Q: A tryptophan sits on a strand in the binding site of 7,8-dihydroneopterin aldolase from Prochlorococcus, the target of this nanobody.

The target sequence is METFLKIENIKLWARVGVLDEERELGQLFILDIFLWTDFENCTVNDDIKKTVDYSKLVQILKDQSKKIYCFTIEKYSNSILEIIDKEFKLSKIKIILTKCNPPITGFDGKVSIERILENN

The starting nanobody is EVQLVESGGGLVQPGGSLTLSCAASGFPVSRAIMAWYRQAPGKKRELVAGIFNDDETYYMDSVKGRFTISRDNAKNSVYLQMNSLRAEDTAVYYCAAMTYVSGGWIAYWGQGTLVTVSS

Predicted complex (target, then binder):
């Protein structure tokens, strides 16, 4: 179970942050998604119904980014996980959500949260 | 004093082009997140495009491939090149900035420039 589908560099403009200005203008987030699924049936049988529709997922997440309004990257990341889990019911999901231009004095870096969800 | 002044709006036929300009004063656009928003009559203001201090860009899906945001640091200005215009692009377009000044992040808005796309 070490095979995963990776969806990288999803650009999301979202009104998430502790500062009022962050929520007024929004800012760029980059989302990377890692999905563990059973690829054995897709490899052998070429069965589209047993694979993840990543086009749909990306569109749902872009739509969510236009609506989300919250203070913390933790809250935003949790909302993303809930959407992915609801849509695909996978055994393991990992996301990395990065705030690309955090408003921190003297800091040119990025702030990221990594979330892992494992289902029984 | 911080000011954002938009220009370049006007009446254009569908399929036409316009370039919007945003002249900034009171802060360097090179150190700001700059964005264009628009507001159509009876609708909420929506993000159109953004450009960051590292020149990374973002576009709403409906304008991607048609609009281009750019920055000229020497002129302290930001531009929105709008091609293949549609009636749905009719709106007041606003330049906005988020920058760090005086120990805090501050958001600034321009007064807007009207773009009308009419057949």
């Amino acid at each position: 179970m070490e095979t995963f589908l990776k969806i990288e560099n999803i650009k999301l403009w979202a009104r998430v942050g502790v500062l009022d200005e962050e929520r007024e203008l929004g800012q760029l987030f980059i989302l990377d998604i890692f999905l563990w699924t059973d690829f054995e049936n897709c490899t052998v049988n070429d069965d589209i119904k047993k694979t993840v529709d990543y086009s749909k997922l990306v569109q749902i997440l872009k739509d969510q980014s236009k609506k989300i309004y919250c203070f913390t990257i933790e809250k935003y990341s949790n909302s993303i996980l809930e959407i992915i889990d609801k849509e695909f019911k996978l055994s393991k999901i990992k996301i990395i959500l990065t705030k690309c231009n955090p408003p921190i004095t003297g800091f040119d870096g990025k702030v990221s949260i990594e979330r892992i969800l494992e289902n029984n | 004093e911080v000011q954002l002044v938009e220009s370049g709006g006007g009446l254009v036929q569908p399929g036409g082009s316009l370039t919007l300009s945003c002249a900034a004063s009171g802060f360097p656009v090179s150190r700001a997140i700059m964005a264009w928003y628009r507001q159509a009559p009876g609708k909420k203001r929506e993000l159109v495009a953004g450009i960051f201090n590292d020149d990374e860009t973002y576009y709403m899906d409906s304008v991607k491939g048609r609009f281009t945001i750019s920055r000229d640091n020497a002129k302290n200005s930001v531009y929105l090149q709008m091609n293949s215009l549609r009636a749905e692009d009719t709106a007041v377009y606003y330049c906005a900035a988020m920058t760090y000044v005086s120990g805090g992040w501050i958001a600034y808005w321009g007064q807007g420039t009207l773009v009308t796309v009419s057949s």

With each chain numbered sequentially, not by an antibody scheme, how do the two meet?

A: Every structure and binding effect here is computed, and nothing is measured. That tryptophan, target Trp13, lies against the nanobody's Leu47, Phe52 and Tyr58. CDR2 also reaches target Lys11 and Asn101, while CDR3 and nearby framework residues cover a target helix bearing Glu21, Glu24 and Leu25. Each mutant alters the nanobody and is compared with the baseline, the best design so far.

Q: What does tyrosine in place of Trp105 do?

A: This CDR3 tryptophan rests on target Leu19 and Pro103, hydrogen bonding to the proline's backbone. The mutant ties in silico, so tryptophan stays. Tyrosine keeps both neighbours, adds target Glu21 and Glu22, and bonds to the backbone of target Asn101 instead, apparently an even trade.

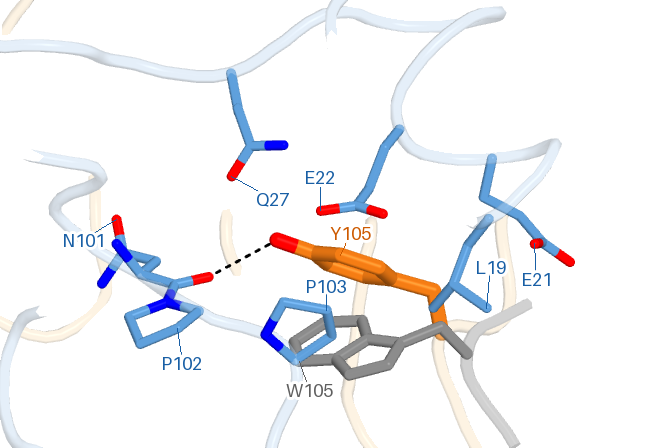
Tyrosine (orange) in place of Trp105 (gray), with target residues including Leu19, Asn101 and Pro103 in blue. In every panel, a dashed line is a polar contact in that particular model; the text follows the consensus of the predictions, so the two can differ.

Q: And lysine in place of Ala107?

A: The alanine, in CDR3, sits against target Glu21 and Leu25. Lysine is expected to hurt and is dropped. The mutant cannot be placed reliably, but a long, charged chain may fit poorly here despite the nearby glutamates.

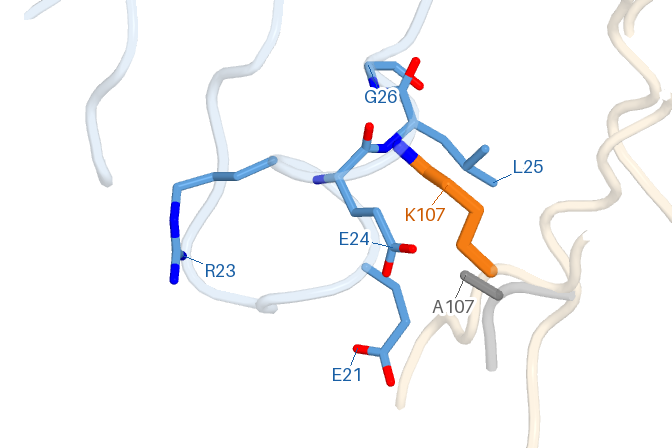
Lysine in place of Ala107, overlaid on the baseline pose beside target Glu21, Glu24 and Leu25.

Q: How about arginine in place of Asn53?

A: This CDR2 asparagine hydrogen bonds to target Asn101. The mutant far outperforms the baseline in silico and replaces it. Arginine lies against Asn101 without that bond. Its length or charge may suit this target loop, though the contacts alone do not explain so large a gain.

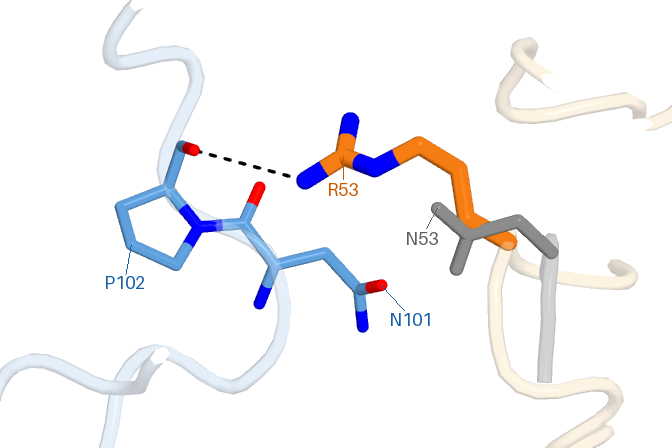
Arginine in place of Asn53, with target Asn101 and Pro102.

Q: What about leucine in place of Glu56 together with valine in place of Ala107?

A: Glu56, in CDR2, forms a salt bridge with target Lys11 and touches target Leu28, while Ala107 meets target Glu21 and Leu25. The pair is expected to help, and both carry forward. Leucine gives up the salt bridge and contacts target Leu28 and Cys100. Valine adds target Glu24, against which the nanobody's Trp109 stops packing. Better nonpolar fit is plausible, but neither substitution can be credited alone.

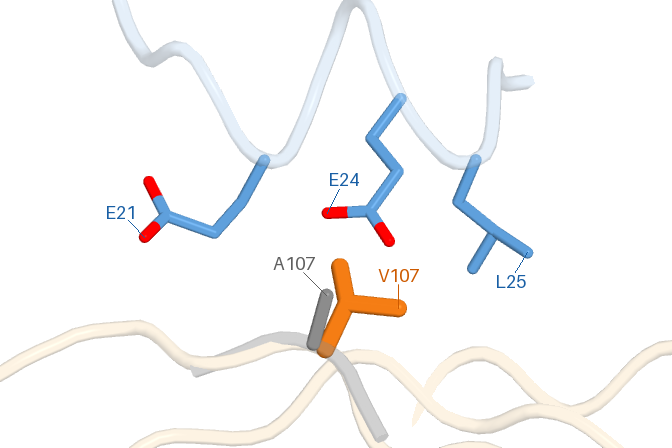
Valine in place of Ala107, with target Glu21, Glu24 and Leu25.

Q: What happens with phenylalanine in place of Ala97?

A: Ala97, at the start of CDR3, only grazes target Leu25. This mutant underperforms badly in silico, so alanine remains. The ring finds no stable target partner and the nanobody shifts, gaining some CDR3 contacts but losing others at target Leu12, Trp13 and Cys100. The bulk probably disturbs how the binding face sits.

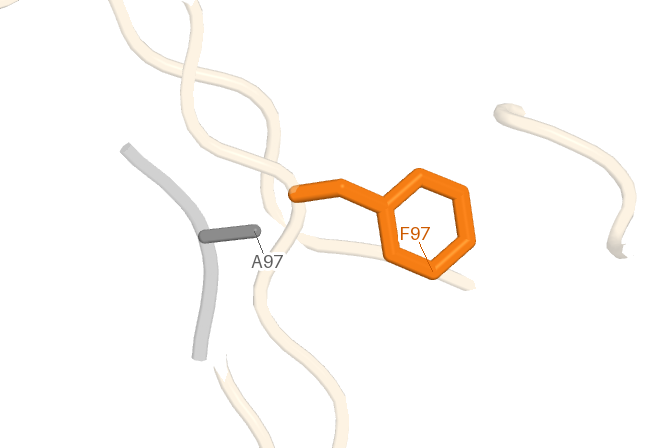
Phenylalanine in place of Ala97, with no target residue near enough to draw.

Q: And asparagine in place of Ile106?

A: This CDR3 isoleucine just brushes target Glu21. The predicted effect is neutral, and the baseline stands. Asparagine makes the same glancing contact, suggesting that this side chain contributes little to the interface.

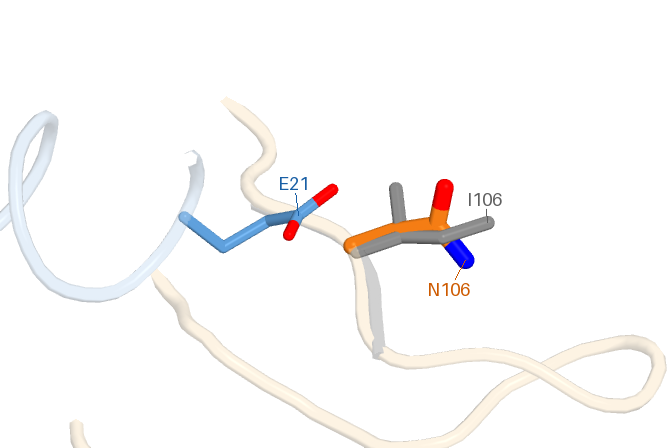
Asparagine in place of Ile106, with target Glu21.

Q: How does arginine in place of Val107 fare?

A: Valine nestles against target Glu21, Glu24 and Leu25. Arginine is expected to hurt greatly and is not kept. It retains those contacts and even forms a salt bridge with Glu24, while the nanobody's Tyr58 loses target Leu12. As with lysine, accommodating a long, charged chain may cost more than charge pairing returns.

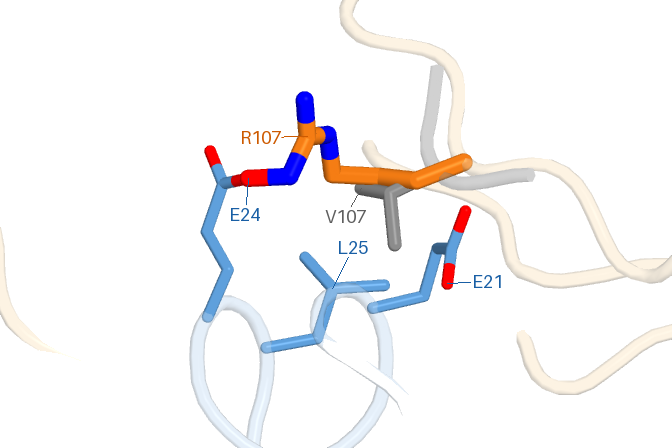
Arginine in place of Val107, with target Glu21, Glu24 and Leu25.

Q: What of valine in place of Ile33 plus glutamate in place of Ala35?

A: Both are in CDR1. Ile33 skims target Trp13, Leu25, Gln27 and Asn101, and Ala35 rests on Trp13. The mutant underperforms by a wide margin in silico and is set aside. No dependable binding arrangement emerges. Burying a charge beside the tryptophan could be responsible, but the two substitutions are not separated.

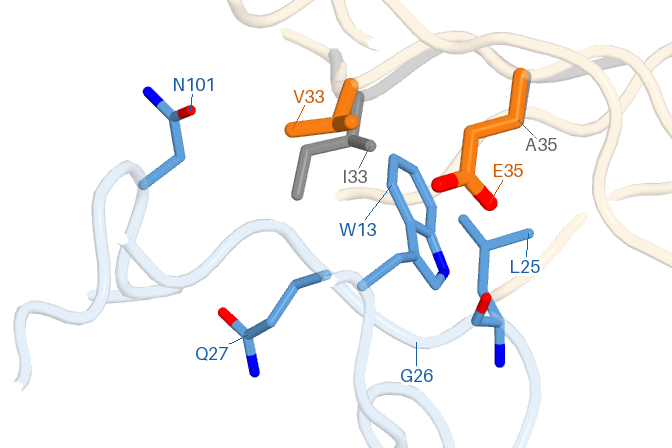
Valine in place of Ile33 and glutamate in place of Ala35, overlaid on the baseline pose near target Trp13, Leu25 and Asn101.

Q: And tyrosine in place of both Met98 and Val107?

A: Met98, in CDR3, touches target Glu21, Glu22 and Pro103, and Val107 meets target Glu21, Glu24 and Leu25. Together the substitutions are expected to hurt severely, so neither stays. The mutant's placement is uncertain. Two large rings may crowd the target helix, though either could be the main cause.

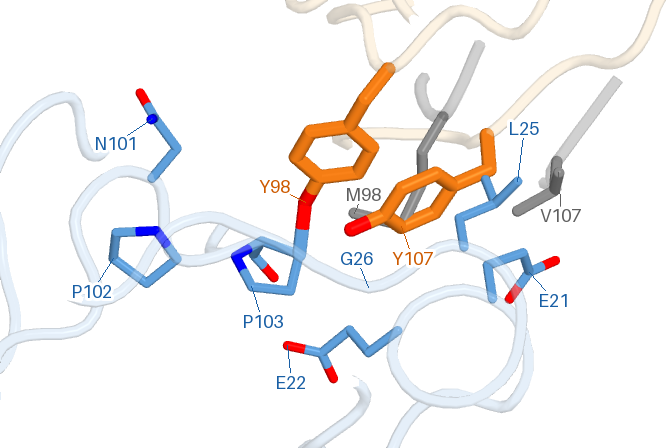
Tyrosine in place of Met98 and Val107, with target residues including Glu21, Glu22, Leu25 and Pro103.

Q: What follows from tryptophan in place of Leu56 with leucine in place of Ala97?

A: Leu56 lies on target Leu28 and Cys100, while Ala97 hardly reaches target Leu25. In silico this mutant greatly underperforms, and the baseline holds. Its contacts cannot be assigned with confidence. Crowding at position 97 would agree with the phenylalanine result, but the tryptophan may also contribute.

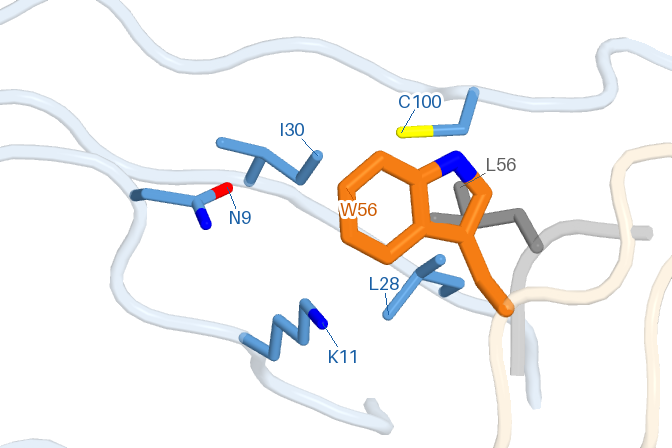
Tryptophan in place of Leu56, with target residues including Lys11, Leu28 and Cys100.

Q: How about threonine in place of Phe52?

A: This CDR2 ring contacts target Trp13, Leu28 and Asn101. The mutant outperforms in silico and becomes the baseline. Threonine keeps Leu28 and Asn101 but leaves Trp13, and the nanobody's Leu56 and Met98 lose target Cys100 and Pro103, respectively. However, the backbone of neighbouring Arg53 now hydrogen bonds to target Asn101. The smaller side chain may let CDR2 settle better against that loop.

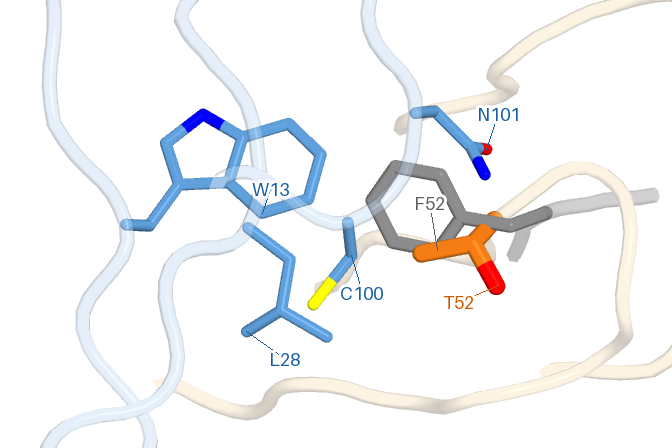
Threonine in place of Phe52, with target Trp13, Leu28, Cys100 and Asn101.

Q: What does tyrosine in place of Arg31 do?

A: Arg31, in CDR1, has no lasting contact with the target. The mutant comes out level in silico and is not adopted. Tyrosine finds no partner either, which probably explains the indifference.

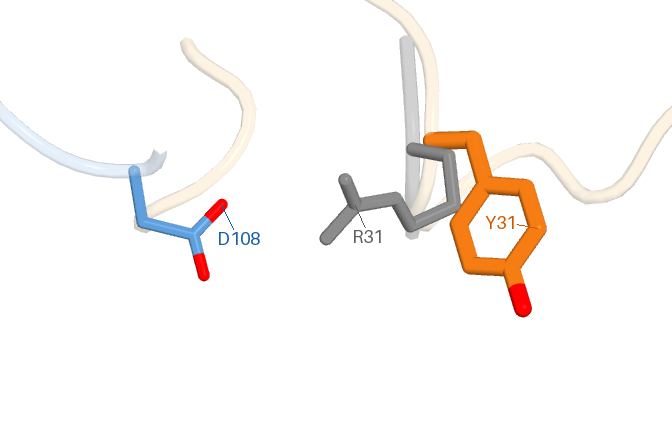
Tyrosine in place of Arg31, with target Asp108.

Q: And arginine in place of Met98?

A: Methionine now lies against target Glu21 and Glu22. Arginine is expected neither to help nor to hurt, so methionine stays. The new side chain keeps Glu21 and hydrogen bonds to target Gln27 and the backbone of target Asn101. Elsewhere, the nanobody's Arg53 gains a salt bridge with target Asp108. The cost of stripping water from these polar groups may cancel the new bonds.

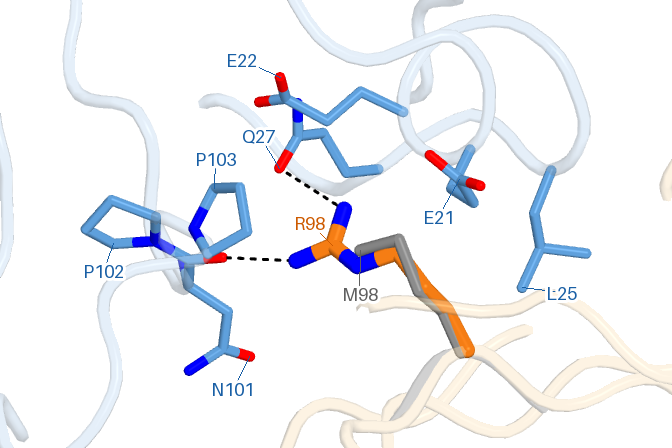
Arginine in place of Met98, with target residues including Glu21, Glu22, Gln27 and Asn101.

Q: What about glutamate in place of Thr57?

A: Thr57, in CDR2, hydrogen bonds to target Lys11 through its own backbone. Predicted binding is about the same, and threonine is retained. Glutamate makes the same bond, presumably because a backbone interaction asks little of the side chain.

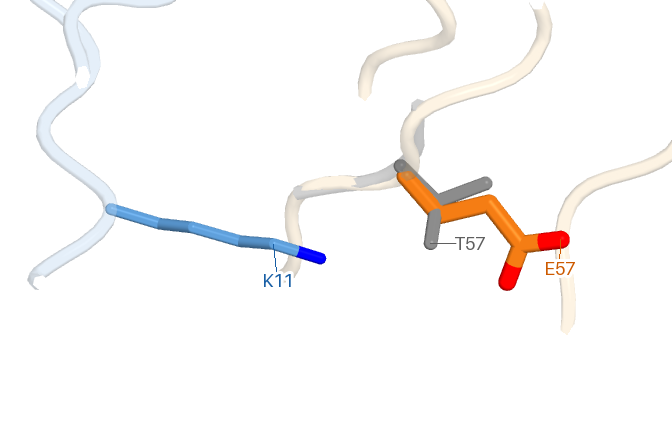
Glutamate in place of Thr57, with target Lys11.

Q: How does isoleucine in place of Tyr58 compare?

A: This CDR2 tyrosine spreads across target Lys11, Leu12, Trp13 and Leu28. The mutant matches the baseline in silico without displacing it. Isoleucine covers the same residues, and the nanobody's Tyr37 gains a hydrogen bond to Trp13. The patch seems to accept nonpolar bulk with or without a ring.

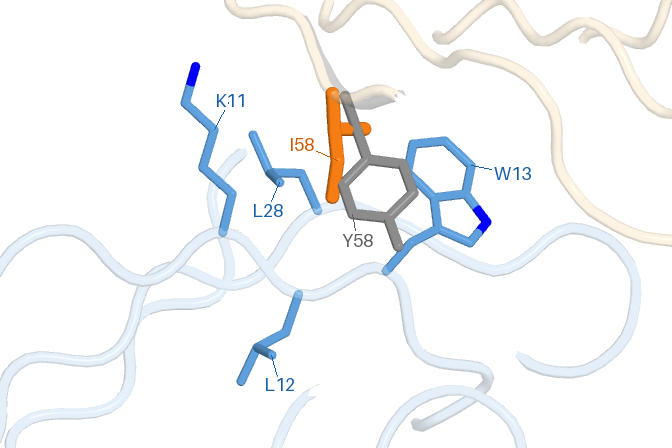
Isoleucine in place of Tyr58, with target Lys11, Leu12, Trp13 and Leu28.

Q: What happens with tyrosine in place of Ala35 and arginine in place of Tyr100?

A: Ala35 now only brushes target Trp13 and Leu25, and Tyr100, in CDR3, leans on target Thr105. The pair underperforms in silico and is dropped. The new tyrosine presses on Trp13 and Leu25 and hydrogen bonds to the backbone of target Gly26, while arginine touches and bonds to Thr105. These added contacts do not explain the decline, and neither substitution can be singled out.

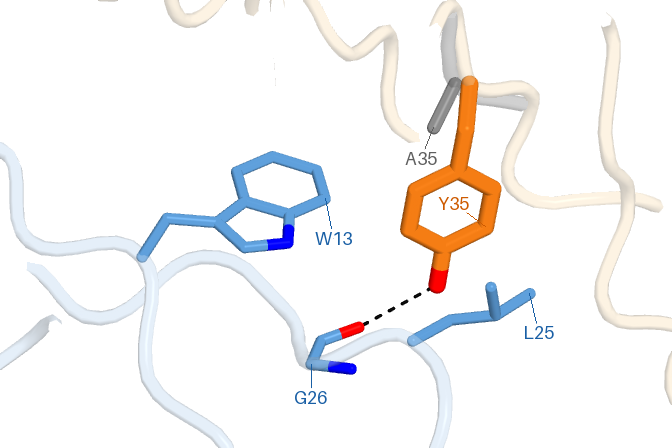
Tyrosine in place of Ala35, with target Trp13, Leu25 and Gly26.

Q: And isoleucine in place of Leu56 alongside valine in place of Ile106?

A: Leu56 touches target Leu28, and Ile106 grazes target Glu21. No appreciable change is predicted, so the baseline continues. Each replacement keeps its predecessor's contact, as seems reasonable for exchanges between similar branched, nonpolar side chains.

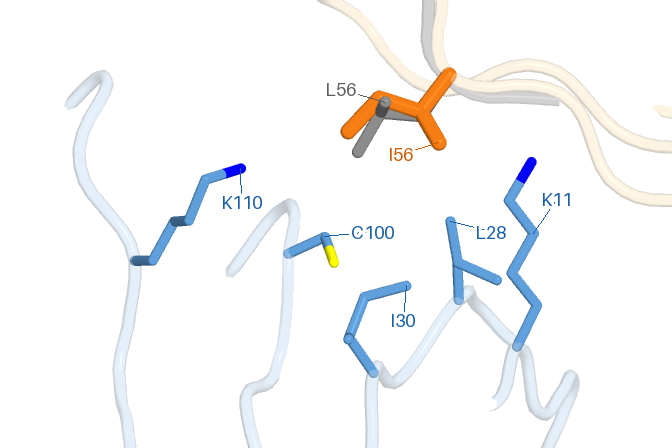
Isoleucine in place of Leu56, with target residues including Lys11, Leu28 and Cys100.

Q: What of threonine in place of Arg31?

A: The arginine still lacks a steady target partner. The result is a draw in silico, leaving it in place. Threonine, like tyrosine, makes no stable contact, so this position probably lies outside the working interface.

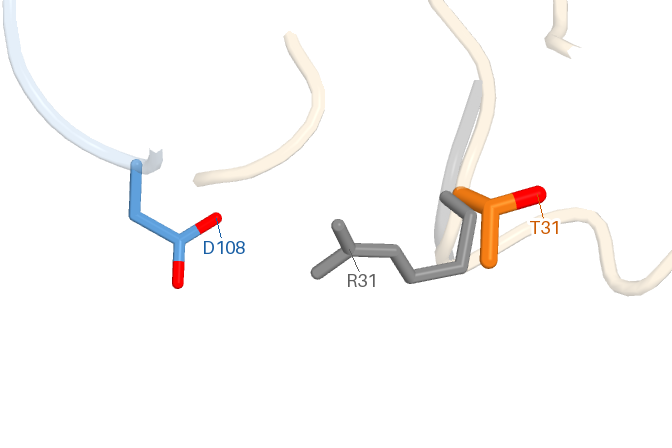
Threonine in place of Arg31, with target Asp108.

Q: How about lysine in place of Arg53?

A: Arg53 lies against target Asn101, bonds to it through its own backbone, and also hydrogen bonds to the backbone of target Pro102. Lysine performs about equally in silico, and arginine stays. The Asn101 interactions survive while the Pro102 bond disappears, suggesting that a long, positive side chain matters more than that particular bond.

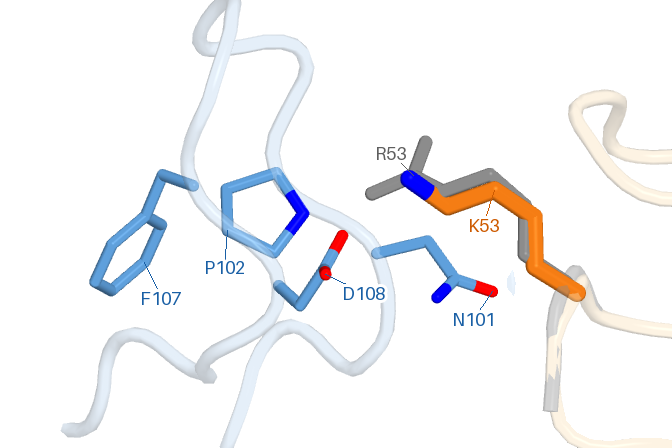
Lysine in place of Arg53, with target Asn101, Pro102, Phe107 and Asp108.

Q: Which design ranks highest overall?

A: The one with threonine in place of Phe52, arginine in place of Asn53, leucine in place of Glu56 and valine in place of Ala107. It far outperforms the starting nanobody in silico, and its interface is predicted with confidence.

Its sequence is EVQLVESGGGLVQPGGSLTLSCAASGFPVSRAIMAWYRQAPGKKRELVAGITRDDLTYYMDSVKGRFTISRDNAKNSVYLQMNSLRAEDTAVYYCAAMTYVSGGWIVYWGQGTLVTVSS

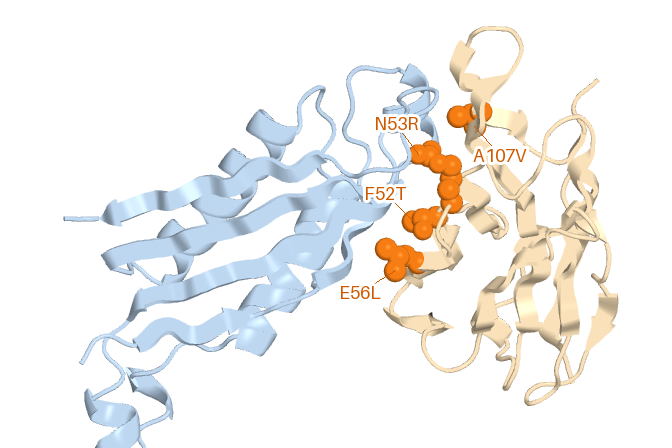
The whole complex, with the target pale blue, the nanobody pale orange and side chains that differ from the start as orange spheres.

Q: What does this target want from a binder?

A: The predictions favor a CDR2 fitted to target Asn101 and Leu28, with threonine over phenylalanine at nanobody position 52 and arginine or lysine at 53. Leucine or isoleucine serves at 56, and tyrosine or isoleucine at 58 covers the target strand around Trp13. Against the target helix they favor a compact, nonpolar residue at nanobody position 107, although valine's gain appears only together with Leu56. Tryptophan or tyrosine at nanobody position 105 covers target Leu19 and Pro103, and methionine or arginine is acceptable at 98.

Unvaried nanobody residues also carry the modelled interface: Leu47 on target Trp13, Tyr37 and Trp109 on target Leu25, and Asp54 and Asp61 in salt bridges with target Lys110 and Lys62, respectively. Nanobody positions 31, 57 and 106 tolerate the alternatives tried.

The predictions argue against long, positive side chains at nanobody position 107, even with target glutamates nearby, and against bulk at 97. More tentatively, since these appear only in paired substitutions, they disfavor enlarging Ala35 or placing large rings at 56, 98 and 107.